# Editing a helical minibinder against a Micrococcus biotin ligase

The surface this binder covered on Micrococcus biotin--[acetyl-CoA-carboxylase] ligase combined a hydrophobic strand and loop, a short helical stretch, and a pair of tryptophans. All structures and binding effects described here came from computation rather than experiment.

Target sequence: MHPDDAPTPDLTWLDSAGSTQDELLARLDREGHRHGAAVATADQRAGRGRHSRVWSAAPGAALALSVYLRPESGGVPISPAHLSWLSLVASATVAERLAARGVPTHVKWPNDVLATDGRKLCGVLATVALSSDGKGPGVVVGMGVNLDHRGAAPVDTATDLAEWIGADAVPAPRDLAVELRDAVVAAVDRFAAGVAGQTAAVDGHGQVLADPHALALQDGRV

Starting binder, 93 residues: MSEEEKEKEKRKRLKEYLQLMLKYGEKLQEILWDRLKNGGNPEDPEEILKFLREVYKRMDKLVDKLFKDLDDKPLEEFEKFLEEVKEELEKLR

Folding the sequences together gives this model.
């Protein structure tokens, strides 16, 4: 039997953390910059680069998930010129997954996921991560998803999944982290393949189902 | 200056350029978003897609130049590029 070195799931769940962005950045430096590597928690006390970082809510009120993204097509990482799109692709993916669970969503450019009443369900940010492996830069995309504040929303402009689908239908935070990480990685890989298809003839491989930049812009129009 | 200090300074400068590239990539997205919001539906979506392909081809060249040169002008280069894209986009219907 041939040993299969296929990537194992590189999602580390933490019982609590200061910042999943900082935790993942440090882990990448120690363990390597593997595409899809992730850190998640439902108890983040000092989130980075987002609106409200301090929540008095009980653990489980929000999911913090950070994912390292350096997608490839044909074994070649995408050009750094496209890295700024990865957070928007992630936002659109989160919006799609939450909509599939019954929460009508829209992406508010540049990276926010809103419910239809304009309140924020998810914030997204990106931080450049340099590696020393010679394969070029990637980004750590951080996602904060509001799950269930139990009526104690931190700001008036926030909502959560429980408000829209009921507390009993809110997924376990660890299960949602795995789902979102896998969906974002898949979407970012499709984006990278689509970008590569733009440089090939339209009829060459038939890989361009839709222009990924046009899709992201259409999602942000409303 | 030691070799290790030179390499650390080079990596710091490269990281700064990449963060700046992310910032200006977002500004490019904003320019495109404003065109779609304010300009209505395009008369020919394929012309917009062709324009986007050309924009990113030029962005690739700009990024490649900045990685090789690592000089003190990346802000001016990005702003000039964005101004050119905005002007060309205004000519499209």
């Amino acid at each position: 039997m041939h040993p299969d070195d296929a990537p194992t799931p590189d999602l580390t769940w933490l019982d609590s953390a200061g910042s999943t962005q900082d935790e993942l950045l440090a882990r990448l430096d120690r363990e390597g910059h593997r595409h899809g590597a992730a850190v998640a928690t439902a108890d983040q006390r000092a989130g980075r680069g987002r609106h409200s970082r301090v929540w008095s809510a009980a653990p489980g009120a929000a999911l913090a998930l950070s994912v390292y993204l350096r997608p490839e097509s044909g074994g070649v990482p995408i050009s750094p010129a496209h890295l700024s799109w990865l957070s928007l692709v992630a936002s659109a993916t989160v919006a799609e997954r939450l909509a599939a669970r019954g929460v009508p969503t829209h992406v508010k450019w540049p990276n926010d996921v809103l419910a239809t009443d304009g309140r924020k369900l998810c914030g997204v940010l990106a931080t450049v991560a340099l590696s020393s492996d010679g394969k070029g830069p990637g980004v750590v995309v951080g996602m904060g998803v509001n799950l269930d504040h139990r009526g104690a929303a931190p700001v008036d402009t926030a909502t959560d999944l429980a408000e829209w689908i009921g507390a009993d239908a809110v997924p376990a935070p660890r299960d949602l982290a795995v789902e979102l990480r896998d969906a974002v990685v898949a979407a970012v890989d499709r984006f990278a393949a689509g970008v590569a298809g733009q440089t090939a003839a339209v009829d060459g491989h038939g890989q361009v189902l839709a222009d990924p930049h046009a899709l992201a812009l259409q999602d942000g129009r409303v | 200056m030691s070799e290790e200090e030179k390499e650390k300074e080079k990596r710091k400068r490269l990281k700064e350029y990449l963060q700046l590239m992310l910032k200006y990539g977002e500004k490019l997205q904003e320019i495109l978003w404003d065109r779609l919001k304010n300009g209505g539906n395009p008369e020919d979506p394929e012309e917009i897609l062709k324009f986007l392909r050309e924009v990113y081809k030029r962005m690739d060249k700009l990024v490649d130049k900045l990685f090789k040169d690592l000089d003190d002008k990346p802000l001016e280069e990005f702003e000039k590029f964005l101004e050119e894209v905005k002007e060309e986009l205004e000519k499209l219907r």

At the start, the binder's first helix ran from target L130 and V128 past S84 to W85 and W109, while its second helix covered target S79 through H82. Each round edited the parent, meaning the best design so far, and was compared with it.

## Round 1: Q19W+E26T

Q19W+E26T, both in the first helix, decreased predicted affinity. Binder Q19 had hydrogen-bonded to the backbone of target V128, whereas tryptophan only lay against T127. Threonine at 26 turned a few glancing contacts into packing on target W109. The lost backbone bond was a plausible cost, although the edits were not separated.

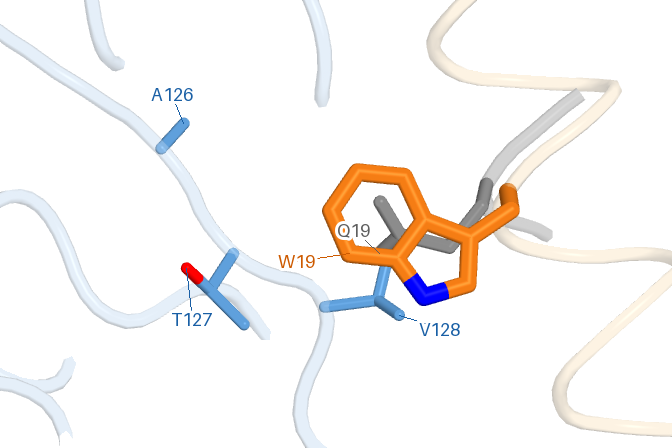
Q19W beside target A126, T127 and V128, with the old side chain gray, the new one orange and target residues blue. Each close-up shows one of several predicted models, with close polar atoms joined by dashes; the description keeps to bonds found in a majority of the models.

## Round 2: E30F

Predicted affinity increased with E30F, which became the parent. Both side chains rested on target W109 from the first helix, and an aromatic ring may have suited the indole better. Changes elsewhere could also have mattered: binder E26 gained a salt bridge to target R50 and binder L49 reached target V208, while contacts with target L217 and R221 were lost.

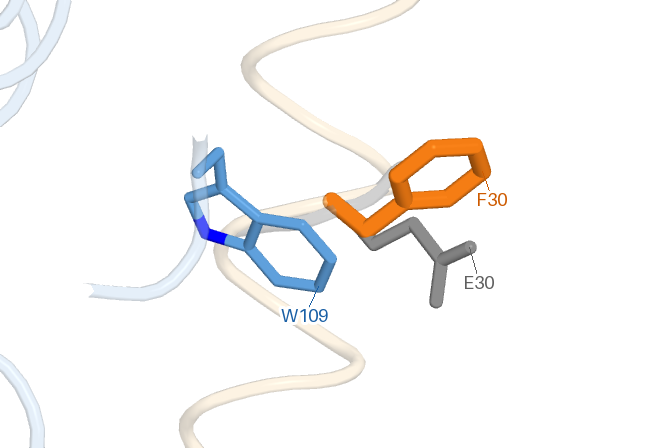
E30F with target W109.

## Round 3: F30Q+Y56F

The pair F30Q+Y56F brought a decrease in predicted affinity. Glutamine still touched target W109. On the second helix, F56 kept the tyrosine's packing against target H82, W85 and H213 but, lacking a hydroxyl, lost the hydrogen bond to W85. Either that loss or the removal of the ring at 30 could have been responsible.

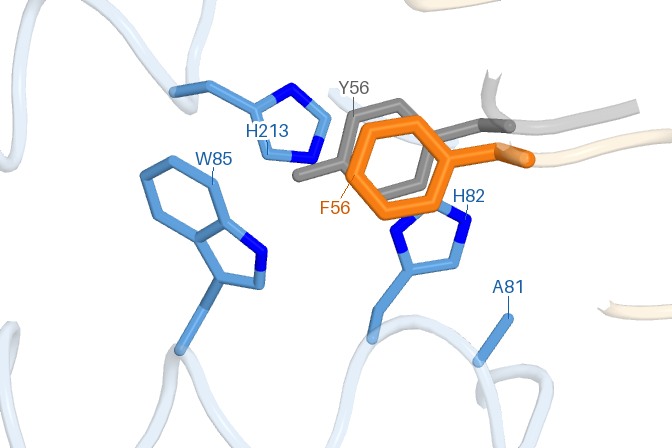
Y56F among target A81, H82, W85 and H213.

## Round 4: K37V

K37V left predicted affinity essentially unchanged, and the parent stayed. At the far end of the first helix, lysine had grazed target V222, and valine leaned on R221 instead. This peripheral contact apparently added little.

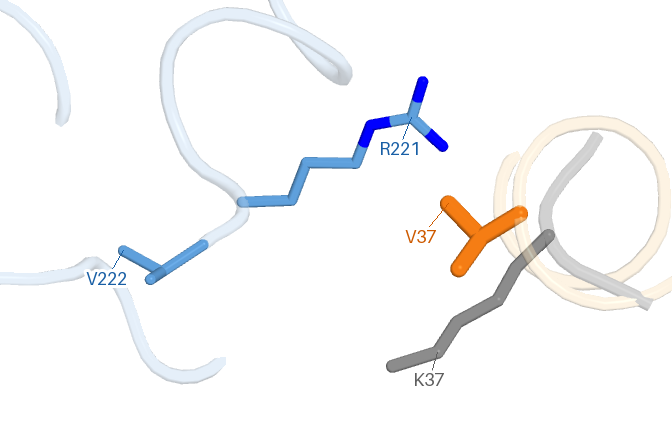
K37V near target R221 and V222.

## Round 5: Q29H+L52K

With Q29H+L52K, predicted affinity increased, and both edits were carried forward. Binder Q29 had hydrogen-bonded to target W109 and the S84 backbone. Histidine bonded to S84 and W85 and packed against all three, as might suit a polar ring between a serine and two indoles. Position 52, on the second helix, only brushed the target before and after.

The pose also shifted, giving binder E26 a hydrogen bond to target S87 and bringing binder L49 and F67 onto target L209 and G136, respectively. Histidine seemed the likelier contributor, but it was not tested alone.

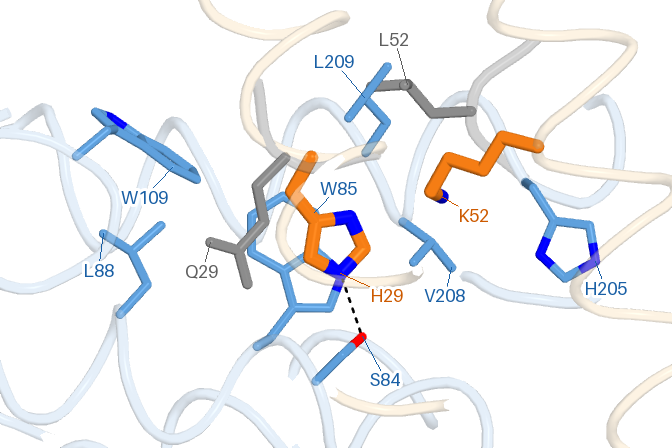
Q29H+L52K with target S84, W85, L88, W109, H205, V208 and L209.

## Round 6: E26Y+K52F

E26Y+K52F sharply decreased predicted affinity. Tyrosine preserved the glutamate's packing on target S84 and its hydrogen bond to S87, and F52 hardly reached the target. These local contacts did not explain so large a drop, though removing an acid near target R50 may have contributed.

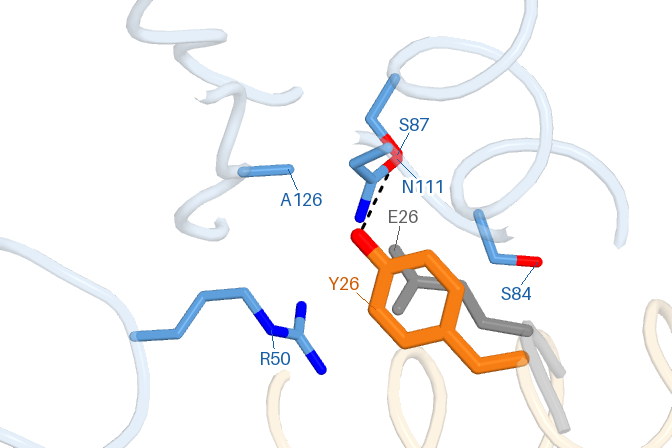
E26Y among target R50, S84, S87, N111 and A126.

## Round 7: K86R

A large decrease in predicted affinity followed K86R. Neither side chain, on the third helix, made steady contact with the target. The pose moved, and binder L49 and F67 lost their contacts with target L209 and G136, but why such a conservative edit should do this was unclear.

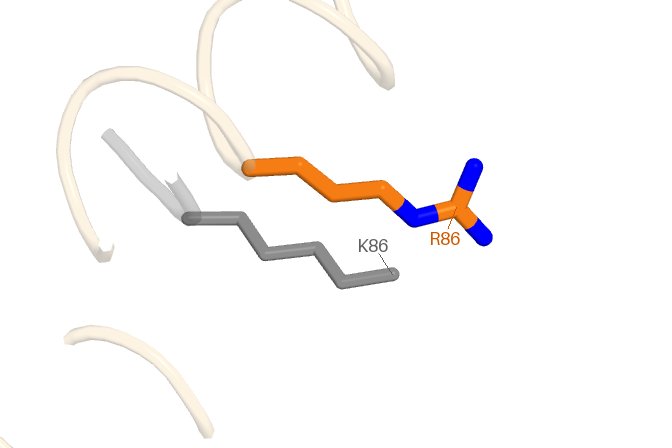
K86R, with no target residue close enough to be drawn.

## Round 8: L49V

Shortening a second-helix side chain with L49V decreased predicted affinity. Leucine had packed against target L209, while valine found no steady partner. The binder shifted and also lost contacts with target S84, P80 and G136. Valine's shorter reach and weaker helix preference were both possible causes.

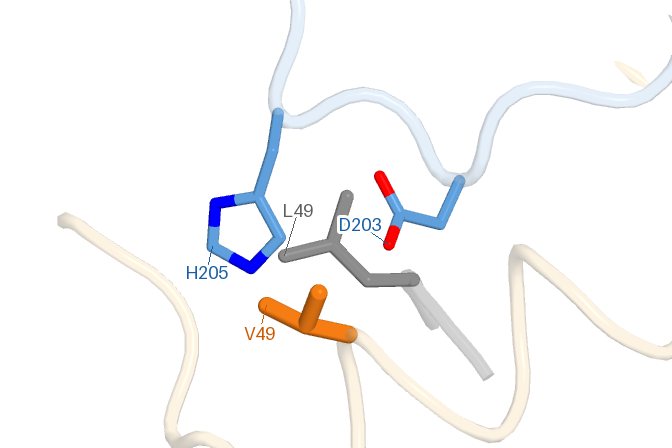
L49V near target D203 and H205, with the old binder laid onto the new pose.

## Round 9: K37I

Predicted affinity decreased with K37I. Lysine had no steady partner in this parent, and isoleucine reached target R221, but the pose shifted and contacts with target V128, L209 and A81 were lost. As with valine earlier, touching R221 brought no net benefit.

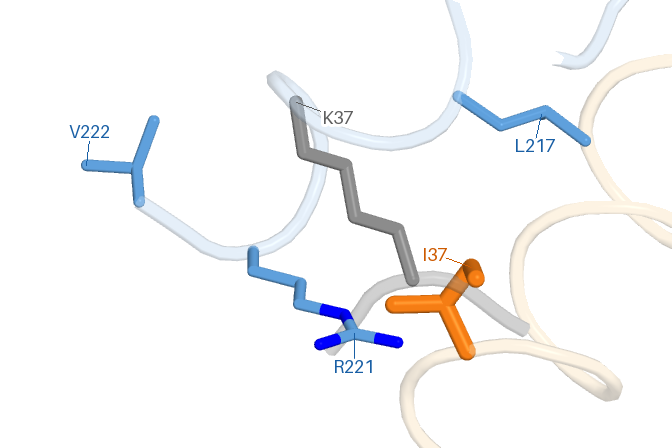
K37I near target L217, R221 and V222.

## Round 10: K37Y+Y56T

K37Y+Y56T produced a steep decrease in predicted affinity and a shifted pose. Position 37 remained out of steady contact. Binder Y56 had covered target A81 and H82 and hydrogen-bonded to W85, whereas threonine only skimmed the first two. Its hydroxyl presumably sat too close to the helix to replace the tyrosine's.

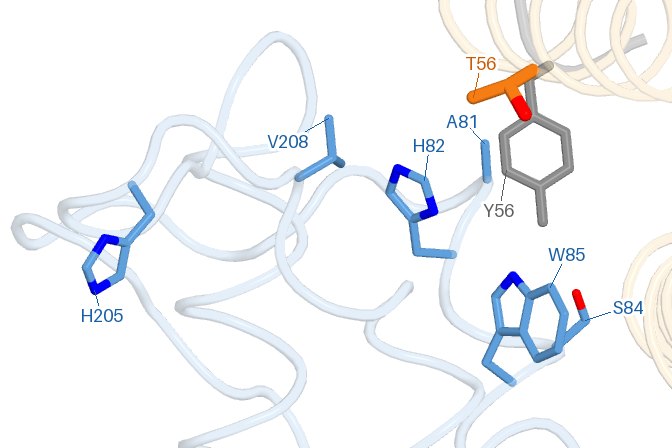
Y56T with target A81, H82, S84, W85, H205 and V208.

## Round 11: L18K+F67L

After L18K+F67L, predicted affinity decreased severely, and the complex could no longer be modelled with confidence. In the parent, binder L18 lay on target V128 and P137, and binder F67 on G136 and P137, so both helices met this nonpolar patch. Introducing a charge while removing a ring probably disrupted it, though the new contacts could not be read.

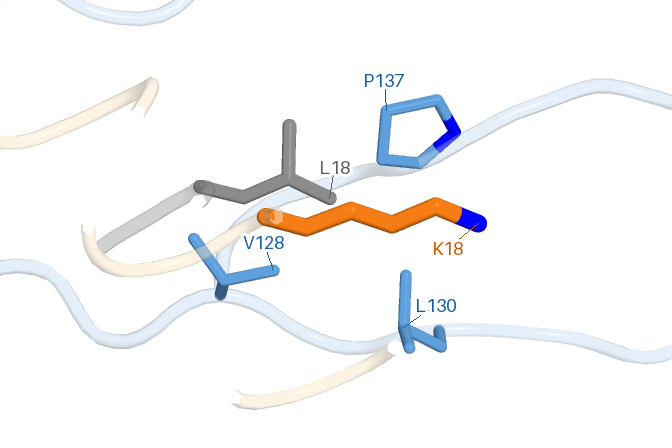
L18K near target V128, L130 and P137, with the variant laid onto the earlier design's pose.

## Round 12: F30E+P45L

F30E+P45L increased predicted affinity and gave the next parent. The restored glutamate packed on target W109, as phenylalanine had, and position 45 had no steady target contact in either form. The pose shifted and shed some contacts, including the hydrogen bond from binder H29 to target S84, so contacts did not account for the gain.

Replacing proline may have altered the start of the second helix. Since E30F had been favorable earlier, either P45L outweighed the reversal or the preference at 30 depended on the surrounding design.

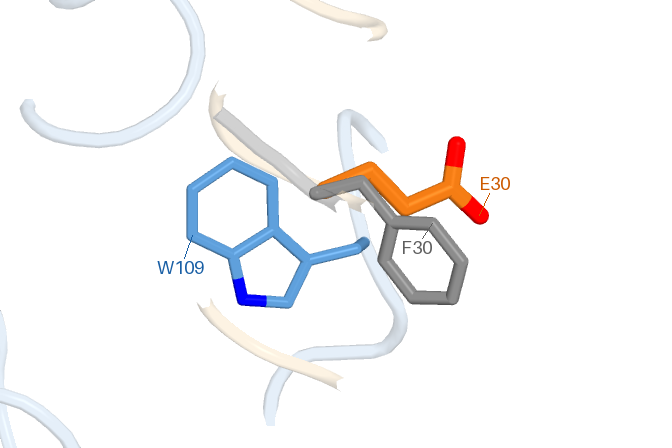
F30E with target W109.

## Round 13: E30S

On its own, E30S decreased predicted affinity. Serine still touched target W109, and no other contact changes appeared. A side chain this short probably covered less of the indole, and serine is also a poorer helix former than glutamate.

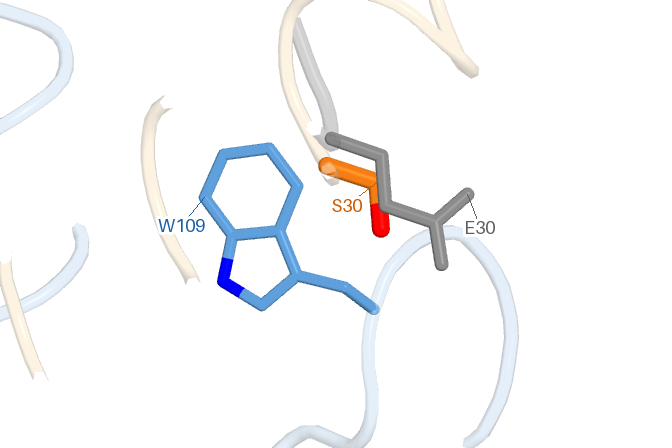
E30S with target W109.

## Round 14: Q19L+E30S

The decrease in predicted affinity was large for Q19L+E30S. Binder Q19 had been hydrogen-bonding to the backbone of target A126 and V128, while leucine could only pack on V128. S30 again touched target W109. Because E30S alone had cost less, the extra penalty pointed to Q19L, most likely through the loss of an amide that paired with the strand's exposed backbone.

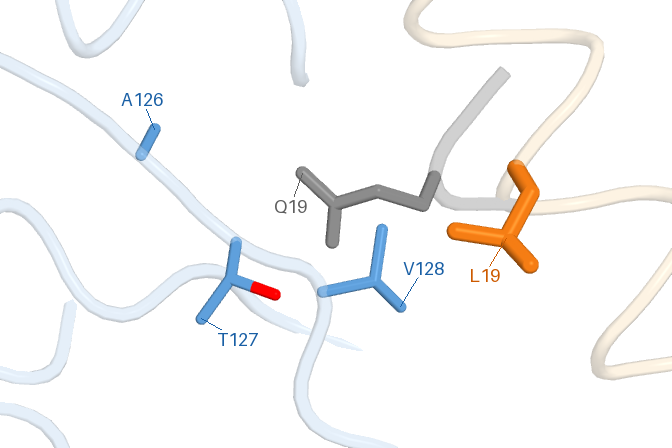
Q19L beside target A126, T127 and V128.

## Round 15: R11L+K52Y

R11L+K52Y decreased predicted affinity markedly. Position 11, early in the first helix, only grazed target L130 either way. Y52 gained packing and a hydrogen bond with target W85, but binder D60 lost its bond to the target A81 backbone. That exchange hardly explained the size of the drop, and neither edit was isolated.

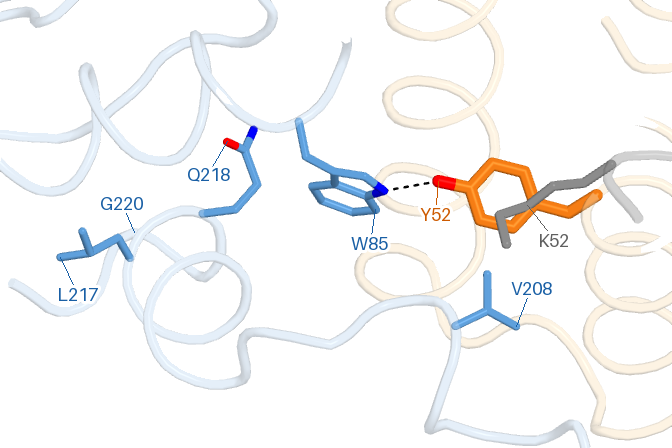
K52Y with target W85, V208, L217, Q218 and G220.

## Round 16: R53S+Y56Q

Predicted affinity decreased substantially with R53S+Y56Q. Binder R53 had no steady partner, and serine merely brushed target V202 and Q207. Q56 still packed on target A81 and H82 but hydrogen-bonded to H82 instead of W85, and binder D60 again lost its backbone bond. All three replacements of Y56 had given up the W85 bond and fared worse, though each came with a second edit.

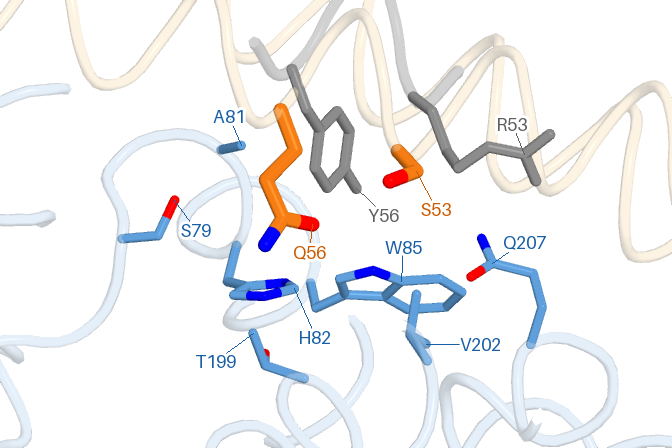
R53S+Y56Q with target S79, A81, H82, W85, T199, V202 and Q207.

## Round 17: D60E+F67M

D60E+F67M, both on the second helix, decreased predicted affinity. The longer glutamate kept the hydrogen bond to target S79 but lost the one to the A81 backbone. Phenylalanine had packed on target L130, G136 and P137, whereas methionine just reached G136. Either loss could have contributed.

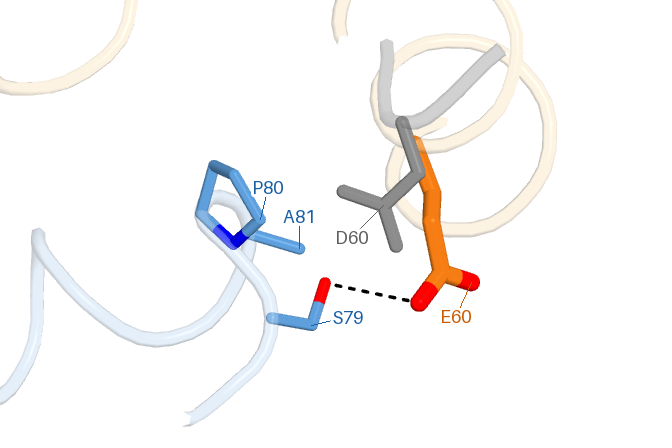
D60E beside target S79, P80 and A81.

## What this target wants from a binder

The best design came from round 12. It carried Q29H+P45L+L52K, with position 30 back at glutamate, and had a confidently modelled interface and far higher predicted affinity than the start.

Final binder: MSEEEKEKEKRKRLKEYLQLMLKYGEKLHEILWDRLKNGGNPEDLEEILKFKREVYKRMDKLVDKLFKDLDDKPLEEFEKFLEEVKEELEKLR

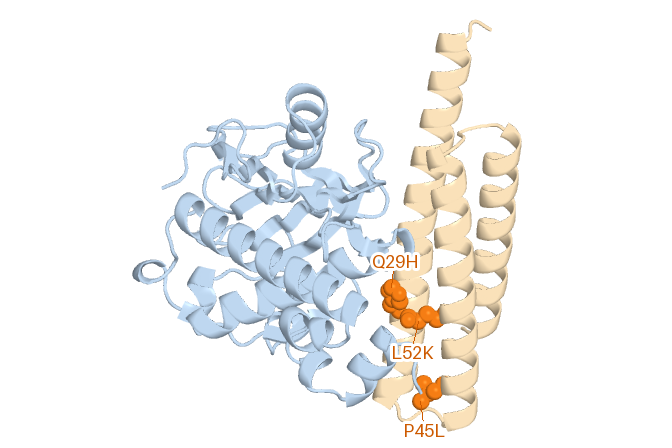
The whole final complex, with the target pale blue, the binder pale orange and side chains that differ from the start as orange spheres.

The predictions favored nonpolar cover over target V128, L130 and P137, supplied by binder L14, L18 and F67, with binder L22 reaching target L83 and V139. They also favored polar groups of the right length: binder Q19 for the target A126 and V128 backbone, binder E26 for target R50 and S87, and binder D60 for target S79 and A81. Around target W85, they favored binder H29 and Y56, which both hydrogen-bonded to it. Target W109 accepted glutamate or phenylalanine at binder position 30, depending on the design, while serine did worse than glutamate.

The predictions argued against hydrophobic replacements for binder Q19, a charge at 18, smaller residues at 49, 56 or 67, and aromatics at 52, though much of that evidence came from paired edits. Reaching for target R221 brought no predicted gain, and even edits away from the interface could not be assumed to be neutral.